Target, a 4Fe-4S Mo/W bis-MGD-type domain-containing protein from Tissierella (possibly one domain of it): MQCQICPMKCELNIEENKEDNSYKVSGNRCPQGQKYALKEMTEPSRVVFSRVLLDSGPMSRLHVKTDDIVPSYLKDKFIEIIENTRVKAPVSKGAIIIEDIMNTGINVISTRKVNKI

Starting binder, a 115-residue nanobody: QVQLQESGGGLVQPGGSLRLSCAASGSIASLARRGWYRQPPGKQREWVATISSIGVAYYADSVKGRFAISRDNAKNTVYLQMNDLKPEDTAVYYCNAYWFGLSSWGQGTQVTVSS

A model of the two together, with the target as the first chain:
Amino acid sequence: MQCQICPMKCELNIEENKEDNSYKVSGNRCPQGQKYALKEMTEPSRVVFSRVLLDSGPMSRLHVKTDDIVPSYLKDKFIEIIENTRVKAPVSKGAIIIEDIMNTGINVISTRKVNKI
Amino acid sequence: QVQLQESGGGLVQPGGSLRLSCAASGSIASLARRGWYRQPPGKQREWVATISSIGVAYYADSVKGRFAISRDNAKNTVYLQMNDLKPEDTAVYYCNAYWFGLSSWGQGTQVTVSS
């Protein structure tokens, strides 16, 4: 994974010690890179809920979610992309709004049907 | 890594049904996106179906309405129910697990549809 703490953007390597369930982080050039990687490995992965911009609908935004759980280190970037995405009504419930976001294989889908107005 | 083992393949007549199973073990088995791929004789491996860790499923057009993927996270097992089988469904079927840079494949199970 790539560290997001500073402009150096170190390429981090994470190894699991199966005997004590700890993680070894390498590739960091400062202590903050190690803390970053350990935080990402210990926070639970979860579905990301957000909103896209909606044109020609009964509201200005459309609620969406990821179709799978997302590692915590990608959450903020996913939200940034989603909030800057625009879609036009009508939209079916479960329609793919963003396909293969950030080349992860994860889709962003609508949580509801919205009609065109 | 995730270790995967397929089962349930065999010989079946056209119009018949089979249910494939893919048991998984390893640290990310319940978190991984799971899928089925197949390699017909003399052809490249092709995608069949995928199911996310939260149960969202997608299918190749050639199998929609005939195949159903499901998962039982308590057993770390994914199933492919194959109905209305056709000769063109003849292939080695592989299961797959994917988790952000980690990918594992099973050994494959042969499905043969022949009269």

The site lay mostly on target loops, with acidic Asp67 and Asp68 near nonpolar Val47, Ile69 and Pro71. It extended to helical Leu74 and the stretch from Thr104 to Asn107. The binder's CDR2 loop covered the aspartates, CDR1 reached target Ile69 and Gly105, and CDR3 lay against target Pro71 and its surroundings.

All structures and binding effects described here were computed, and no binder was made or assayed. Residues are numbered sequentially along each chain, without an antibody numbering scheme. Each variant carried binder mutations made on the current lead, initially the starting nanobody, and was compared with that lead.

## Variant 1

Y58K+W99T was predicted to bind far worse. In the binder, Tyr58 of CDR2 had hydrogen-bonded to target Asp67 and Asn107, while Trp99 of CDR3 had rested on target Ser45, Ile69 and Pro71. The variant could not be placed reliably, so whether a flexible lysine or a small threonine was the poorer substitute remained unclear.

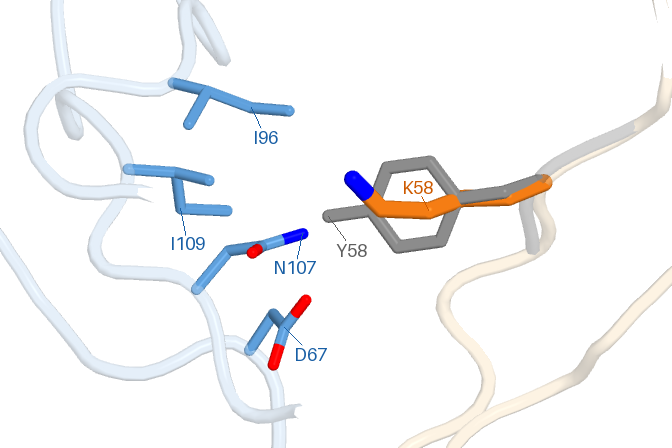
Y58K near target Asp67 and Asn107, laid onto the lead's pose, with the old side chain gray, the new one orange and target residues blue. Each close-up shows one of several predicted models, with close polar atoms joined by dashes; the discussion ignores those that don't recur across predictions.

## Variant 2

S52K+V56A also had much worse predicted binding, with no dependable pose. Binder Ser52 had hydrogen-bonded to the backbone of target Asp67 and lain against Asp68, and binder Val56 had packed against Asp67. Lysine may have been too long for this close approach despite its complementary charge, and alanine offered less packing surface.

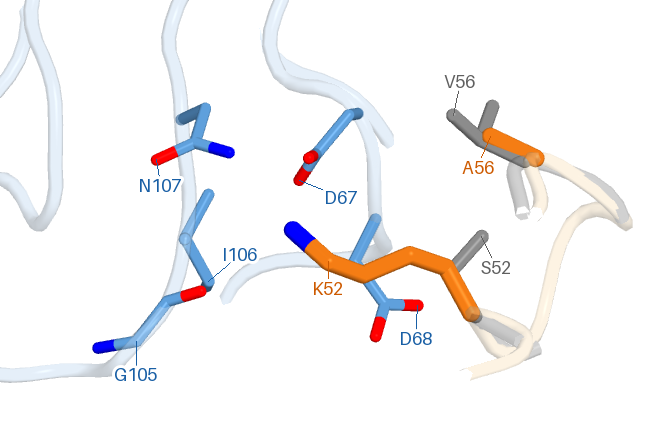
S52K+V56A near target Asp67 and Asp68, laid onto the lead's pose.

## Variant 3

L31F+S52N was predicted to bind worse. Binder Asn52 kept the serine's contacts, but Phe31 in CDR1 only grazed target Ser45 and Ile69, whereas leucine had packed against Ile69.

The binder shifted: its Arg33 lost a hydrogen bond to the backbone of target Gly105, and its Ile54 moved from target Val47 and Asp67 toward Ile69. A new hydrogen bond between binder Tyr98 and target Asp100 apparently did not compensate.

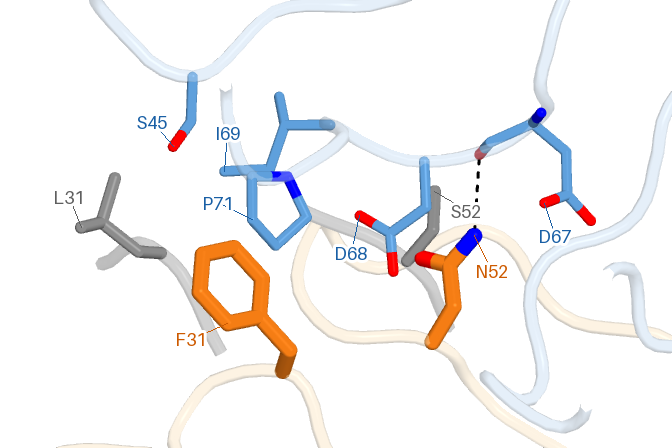
L31F+S52N with target Ser45, Asp67, Asp68 and Ile69.

## Variant 4

S27N+F100I left predicted binding about the same and was not kept. Binder position 27 made no lasting contact with either side chain. In CDR3, Ile100 retained the phenylalanine's packing on target Pro71 and Thr104 but not on Leu74 or Ile106, while binder Tyr58 gained contact with target Ile96. A smaller nonpolar residue thus seemed tolerable at position 100.

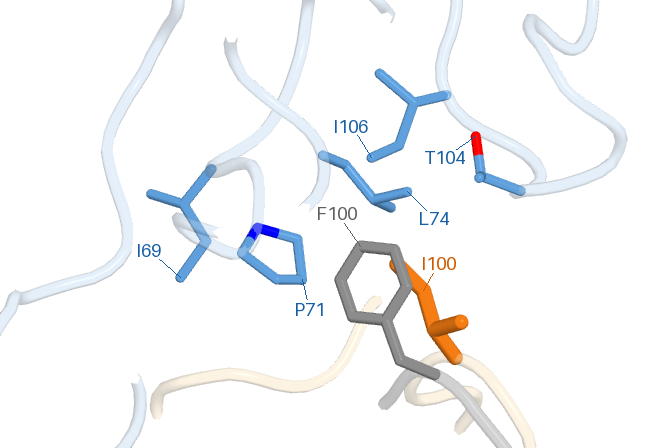
F100I with target Pro71, Leu74, Thr104 and Ile106.

## Variant 5

With I54L+W99F, predicted binding was worse. Binder Leu54 still met target Val47 and Asp68 but lacked the isoleucine's contact with Asp67. Binder Phe99 left the tryptophan's patch and merely brushed target Met1, and in the altered pose binder Phe100 lost target Leu74. Packing thinned in both loops, so neither mutation could be singled out.

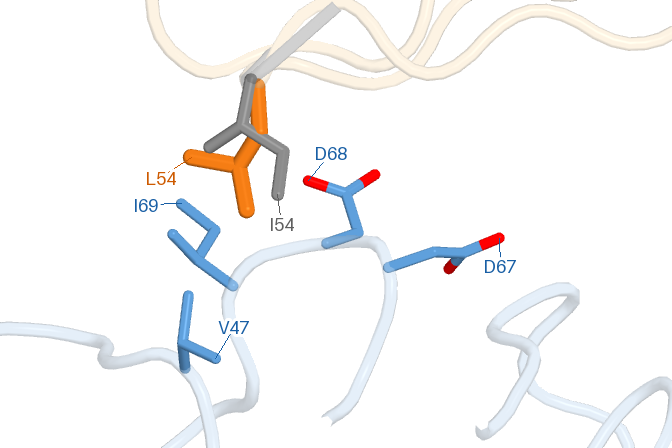
I54L with target Val47, Asp67 and Asp68, the old binder laid onto the new pose.

## Variant 6

R33N+I54Y was predicted to bind far worse, and its position on the target was uncertain. Asparagine probably lacked the reach that had let binder Arg33 bond to the backbone of target Gly105. At binder position 54, a tyrosine ring may have fitted poorly against target Val47, Asp67 and Asp68.

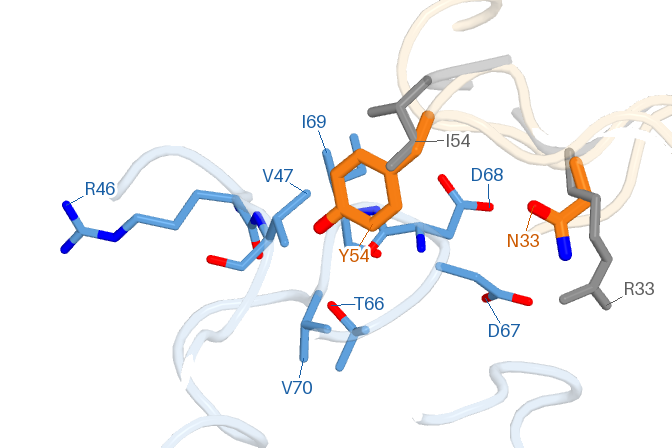
R33N+I54Y near target Val47, Asp67 and Asp68, laid onto the lead's pose.

## Variant 7

Predicted binding was much worse for I54L+Y58N, which had no credible pose. Leucine at binder position 54 had still allowed a pose in variant 5, which cast suspicion on Asn58 or on the combination. Asparagine can form hydrogen bonds, but may have been too short to replace the tyrosine's bonds to target Asp67 and Asn107.

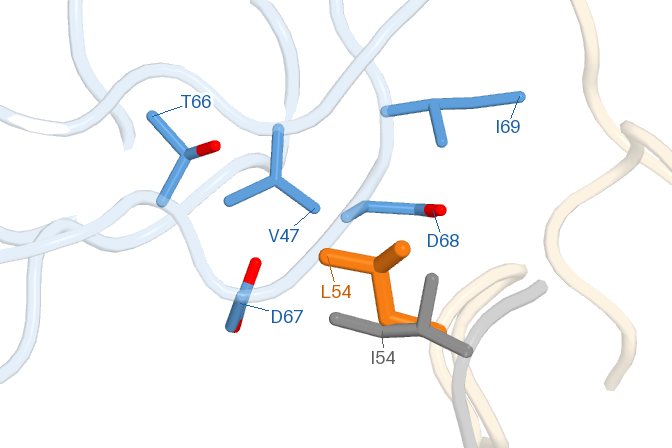
I54L near target Val47, Asp67 and Asp68, laid onto the lead's pose.

## Variant 8

V56N+Y58W was likewise predicted to bind far worse. Both binder positions had contacted target Asp67, the valine by packing and the tyrosine by hydrogen bonding. A polar amide and a bulky indole may have disturbed that arrangement, although no reliable pose was available to show how.

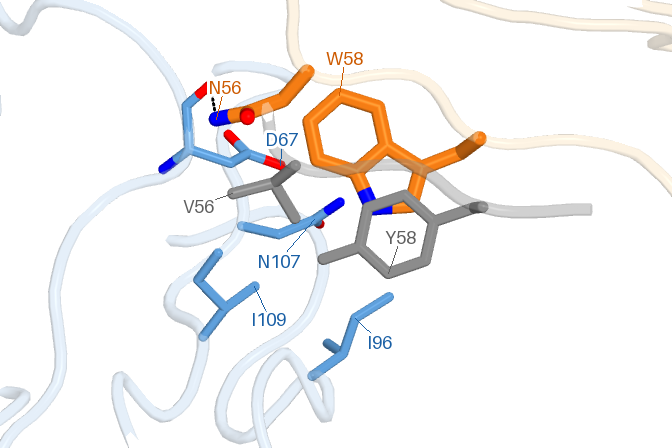
V56N+Y58W with target Asp67, Ile96 and Asn107.

## Variant 9

For I54K+V56R, the prediction was far worse binding, with no trustworthy placement. Positive charges beside target Asp67 and Asp68 might seem attractive, but binder Ile54 and Val56 had served as packing residues there. Their compact, branched shapes probably mattered more than charge complementarity.

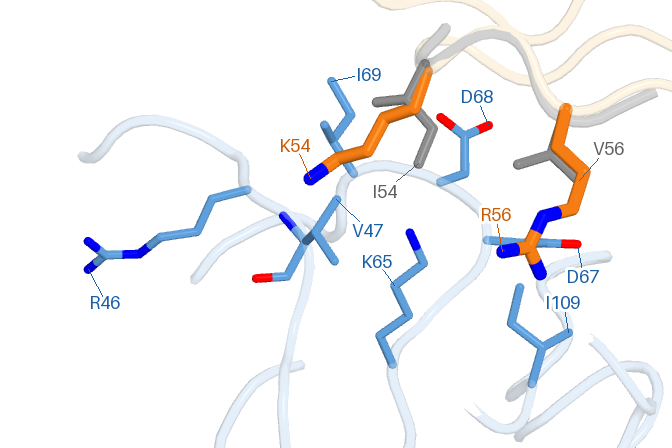
I54K+V56R near target Val47, Asp67 and Asp68, laid onto the lead's pose.

## Variant 10

S52K+I54W was predicted to bind much worse and gave no convincing complex. Both mutations added bulk where binder Ser52 and Ile54 had lain directly against the target's aspartates. The result echoed variant 2, which shared Lys52, and suggested that this part of CDR2 had little spare room.

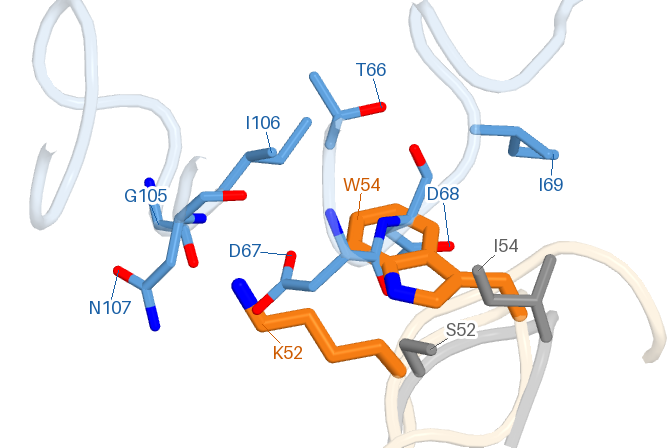
S52K+I54W near target Asp67 and Asp68, laid onto the lead's pose.

## Variant 11

V56L+Y98N made predicted binding worse. Binder Leu56 still packed on target Asp67, while Asn98 in CDR3 lost the tyrosine's marginal contact with target Thr104.

The larger losses came elsewhere as the binder moved. Its Tyr58 no longer bonded to target Asn107, and its Trp99 and Phe100 left target Ile69 and Leu74, respectively. Either mutation could have caused the shift.

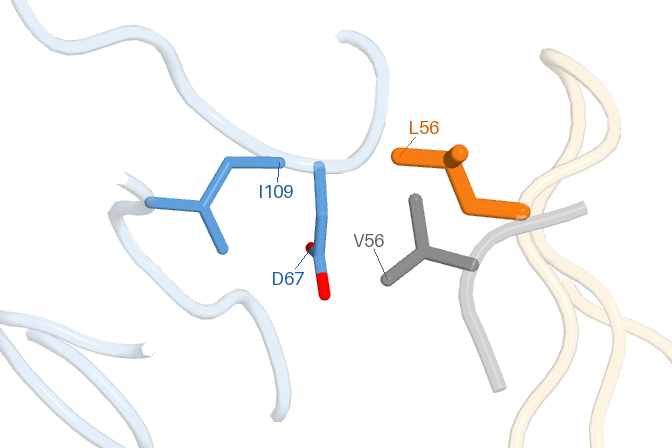
V56L with target Asp67 and Ile109.

## Variant 12

Y58H+W99F was predicted to bind better and became the current lead. Binder His58 kept the hydrogen bond to target Asp67 and exchanged the bond to Asn107 for packing on Ile96. A compact polar ring plausibly suited both roles. Binder Phe99 made no persistent contact, so the tryptophan's packing was dispensable in this setting.

In the shifted pose, binder Tyr98 bonded to and packed on target Asp100, and binder Ser52 packed against target Asp67. Binder Leu31, Arg33 and Ile54 lost their packing on target Ile69, bond to Gly105 and packing on Val47, respectively. Since W99F had also appeared in variant 5, His58 was the likelier source of the gain, though it was not tried alone.

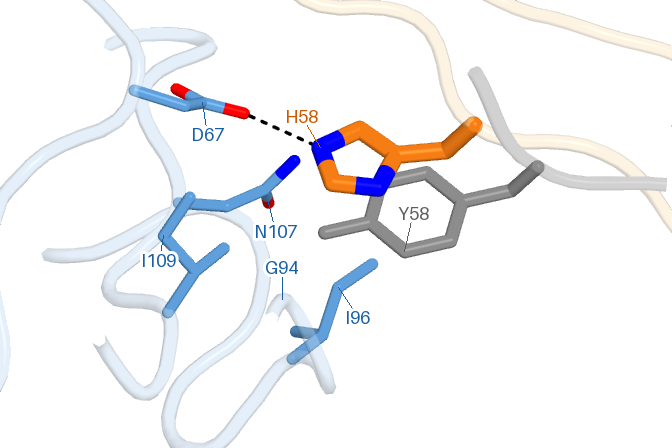
Y58H with target Asp67, Ile96 and Asn107.

## Variant 13

A29S+F100Y was predicted to bind better still and was carried forward. In CDR1, binder Ser29 hydrogen-bonded to target Gln4, where alanine had made no stable contact. Binder Phe100 had packed on target Leu74 and Thr104; the tyrosine kept Thr104, bonded to the backbone of Gln4 and lay against Gln4, Ile5 and Cys6. Each mutation added a hydroxyl, and either may have helped by engaging the target's N-terminal segment.

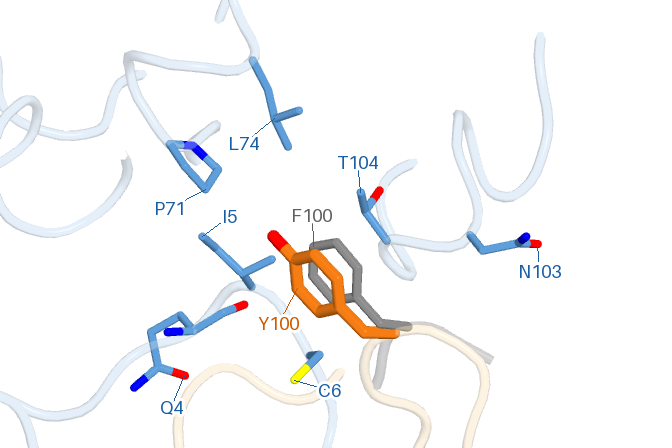
F100Y with target Gln4, Ile5, Cys6 and Thr104, the old binder laid onto the new pose.

## Variant 14

I54V+Y98F was predicted to bind far worse and could not be positioned with confidence. Phenylalanine lacked the hydroxyl with which binder Tyr98 presumably bonded to target Asp100. Valine shortened the side chain at binder position 54, which had packed on target Asp67 and Asp68. Both changes were chemically conservative, but both trimmed a residue in direct contact.

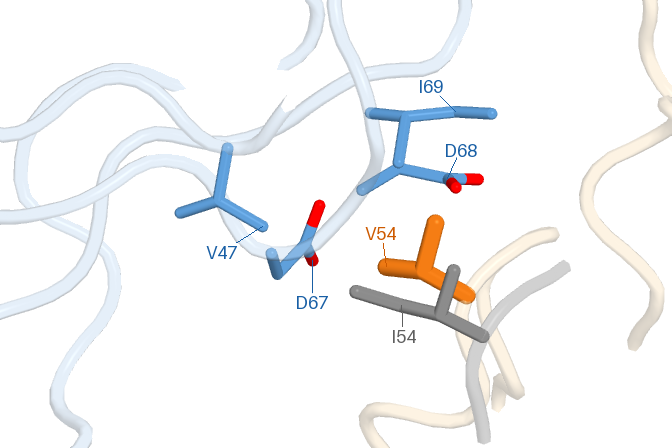
I54V near target Asp67 and Asp68, laid onto the lead's pose.

## Variant 15

Better binding was predicted for L31T+L102I, which became the current lead. Binder Leu31 had packed on target Gln4, whereas Thr31 only skimmed target Asp68. In CDR3, binder Ile102 gave up the leucine's contact with target Pro7. These contacts did not explain the improvement.

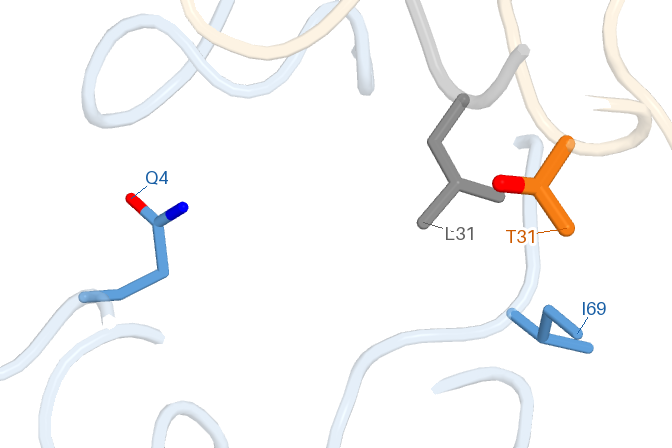
L31T with target Gln4 and Ile69.

## Variant 16

R33H+S53G had far worse predicted binding and no reliable pose. In the current lead, binder Arg33 formed a salt bridge with target Asp67 and bonded to the backbone of Gly105. Binder Ser53 hydrogen-bonded to target Asp68 through both backbone and side chain. Histidine, shorter and mostly neutral, was unlikely to replace the arginine, and glycine removed the serine's hydroxyl.

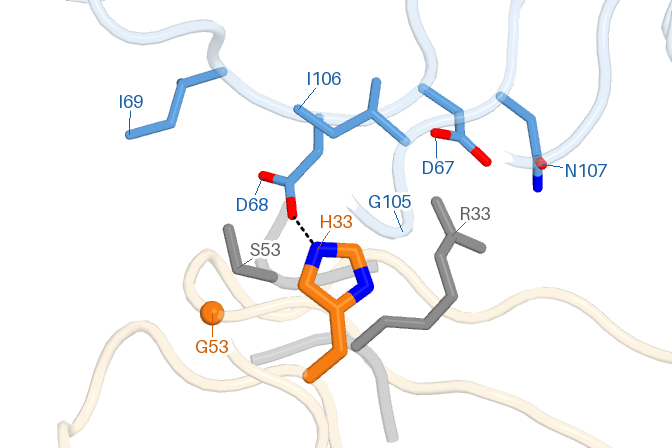
R33H+S53G with target Asp67, Asp68 and Gly105.

## Variant 17

T31N+R33G was predicted to bind much worse, again without a dependable placement. Binder Thr31 had been peripheral, whereas glycine removed the whole side chain linking binder position 33 to target Asp67 and Gly105. Loss of the arginine was the likelier cause, in line with variants 6 and 16.

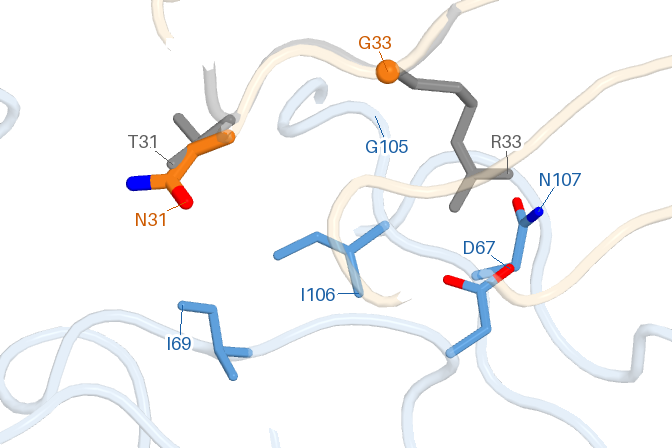
T31N+R33G near target Asp67 and Gly105, laid onto the lead's pose.

## Variant 18

For T31N+S53R, predicted binding was far worse. Binder Asn31 made only a glancing contact, with target Gln4 instead of Asp68. Binder Arg53 kept the backbone bond to target Asp68, replaced the serine's side-chain bond with a salt bridge, and both packed on Ile69 and bonded to its backbone. These favorable-looking contacts did not account for the decline, and a contribution from Asn31 could not be excluded.

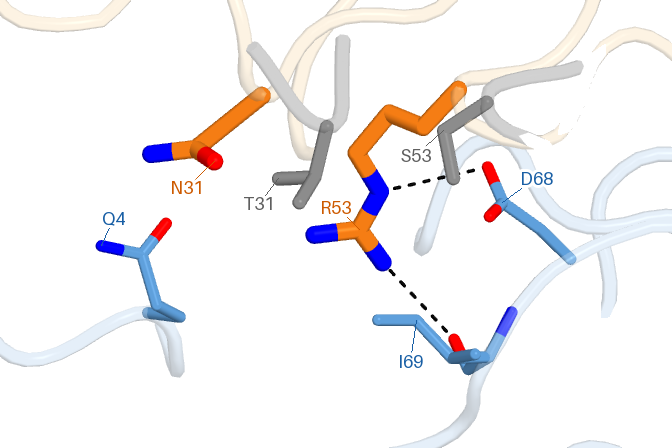
T31N+S53R with target Gln4, Asp68 and Ile69.

## Final design

The best design was variant 15, which carried A29S+L31T+Y58H+W99F+F100Y+L102I and was predicted to bind far better than the starting nanobody.

Final sequence: QVQLQESGGGLVQPGGSLRLSCAASGSISSTARRGWYRQPPGKQREWVATISSIGVAHYADSVKGRFAISRDNAKNTVYLQMNDLKPEDTAVYYCNAYFYGISSWGQGTQVTVSS

Its interface was modelled with confidence. Binder Tyr100 lay against target Leu74 and Thr104, and binder Gly101 made a backbone-to-backbone hydrogen bond with target Asn103. The bonds to target Gln4 seen in variant 13 were not among its steady contacts.

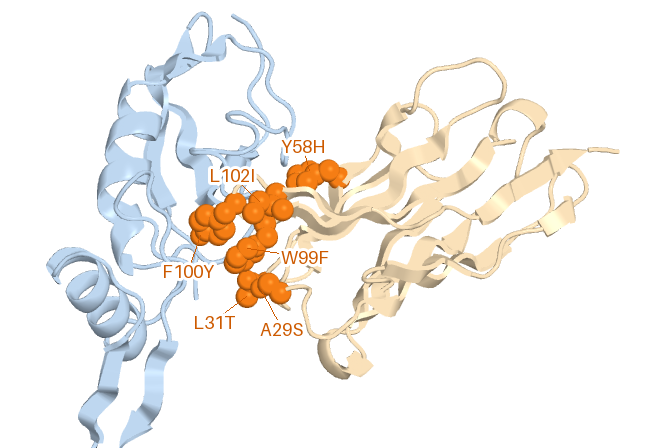
The final complex, with the target pale blue, the binder pale orange and side chains that differ from the start as orange spheres.

## Requirements of the site

The predictions favored a close fit around target Asp67 and Asp68. On the binder, this meant a long, positive Arg33 reaching target Asp67 and Gly105, small hydrogen-bonding serines at 52 and 53, and branched Ile54 and Val56 for packing. At binder position 58, they favored histidine, which bonded to target Asp67 while resting on Ile96.

In CDR3, the predictions favored tyrosine at 98, bonding to target Asp100, and a side chain at 100 able to pack on target Thr104, with tyrosine in the best design. Binder positions 31, 99 and 102 needed no firm contact.

The predictions disfavored shortening binder Arg33, replacing Ile54, or putting long basic or bulky aromatic residues at positions 52 to 56, however acidic the facing surface. Because all mutations came in pairs, these preferences for individual positions remained inferences.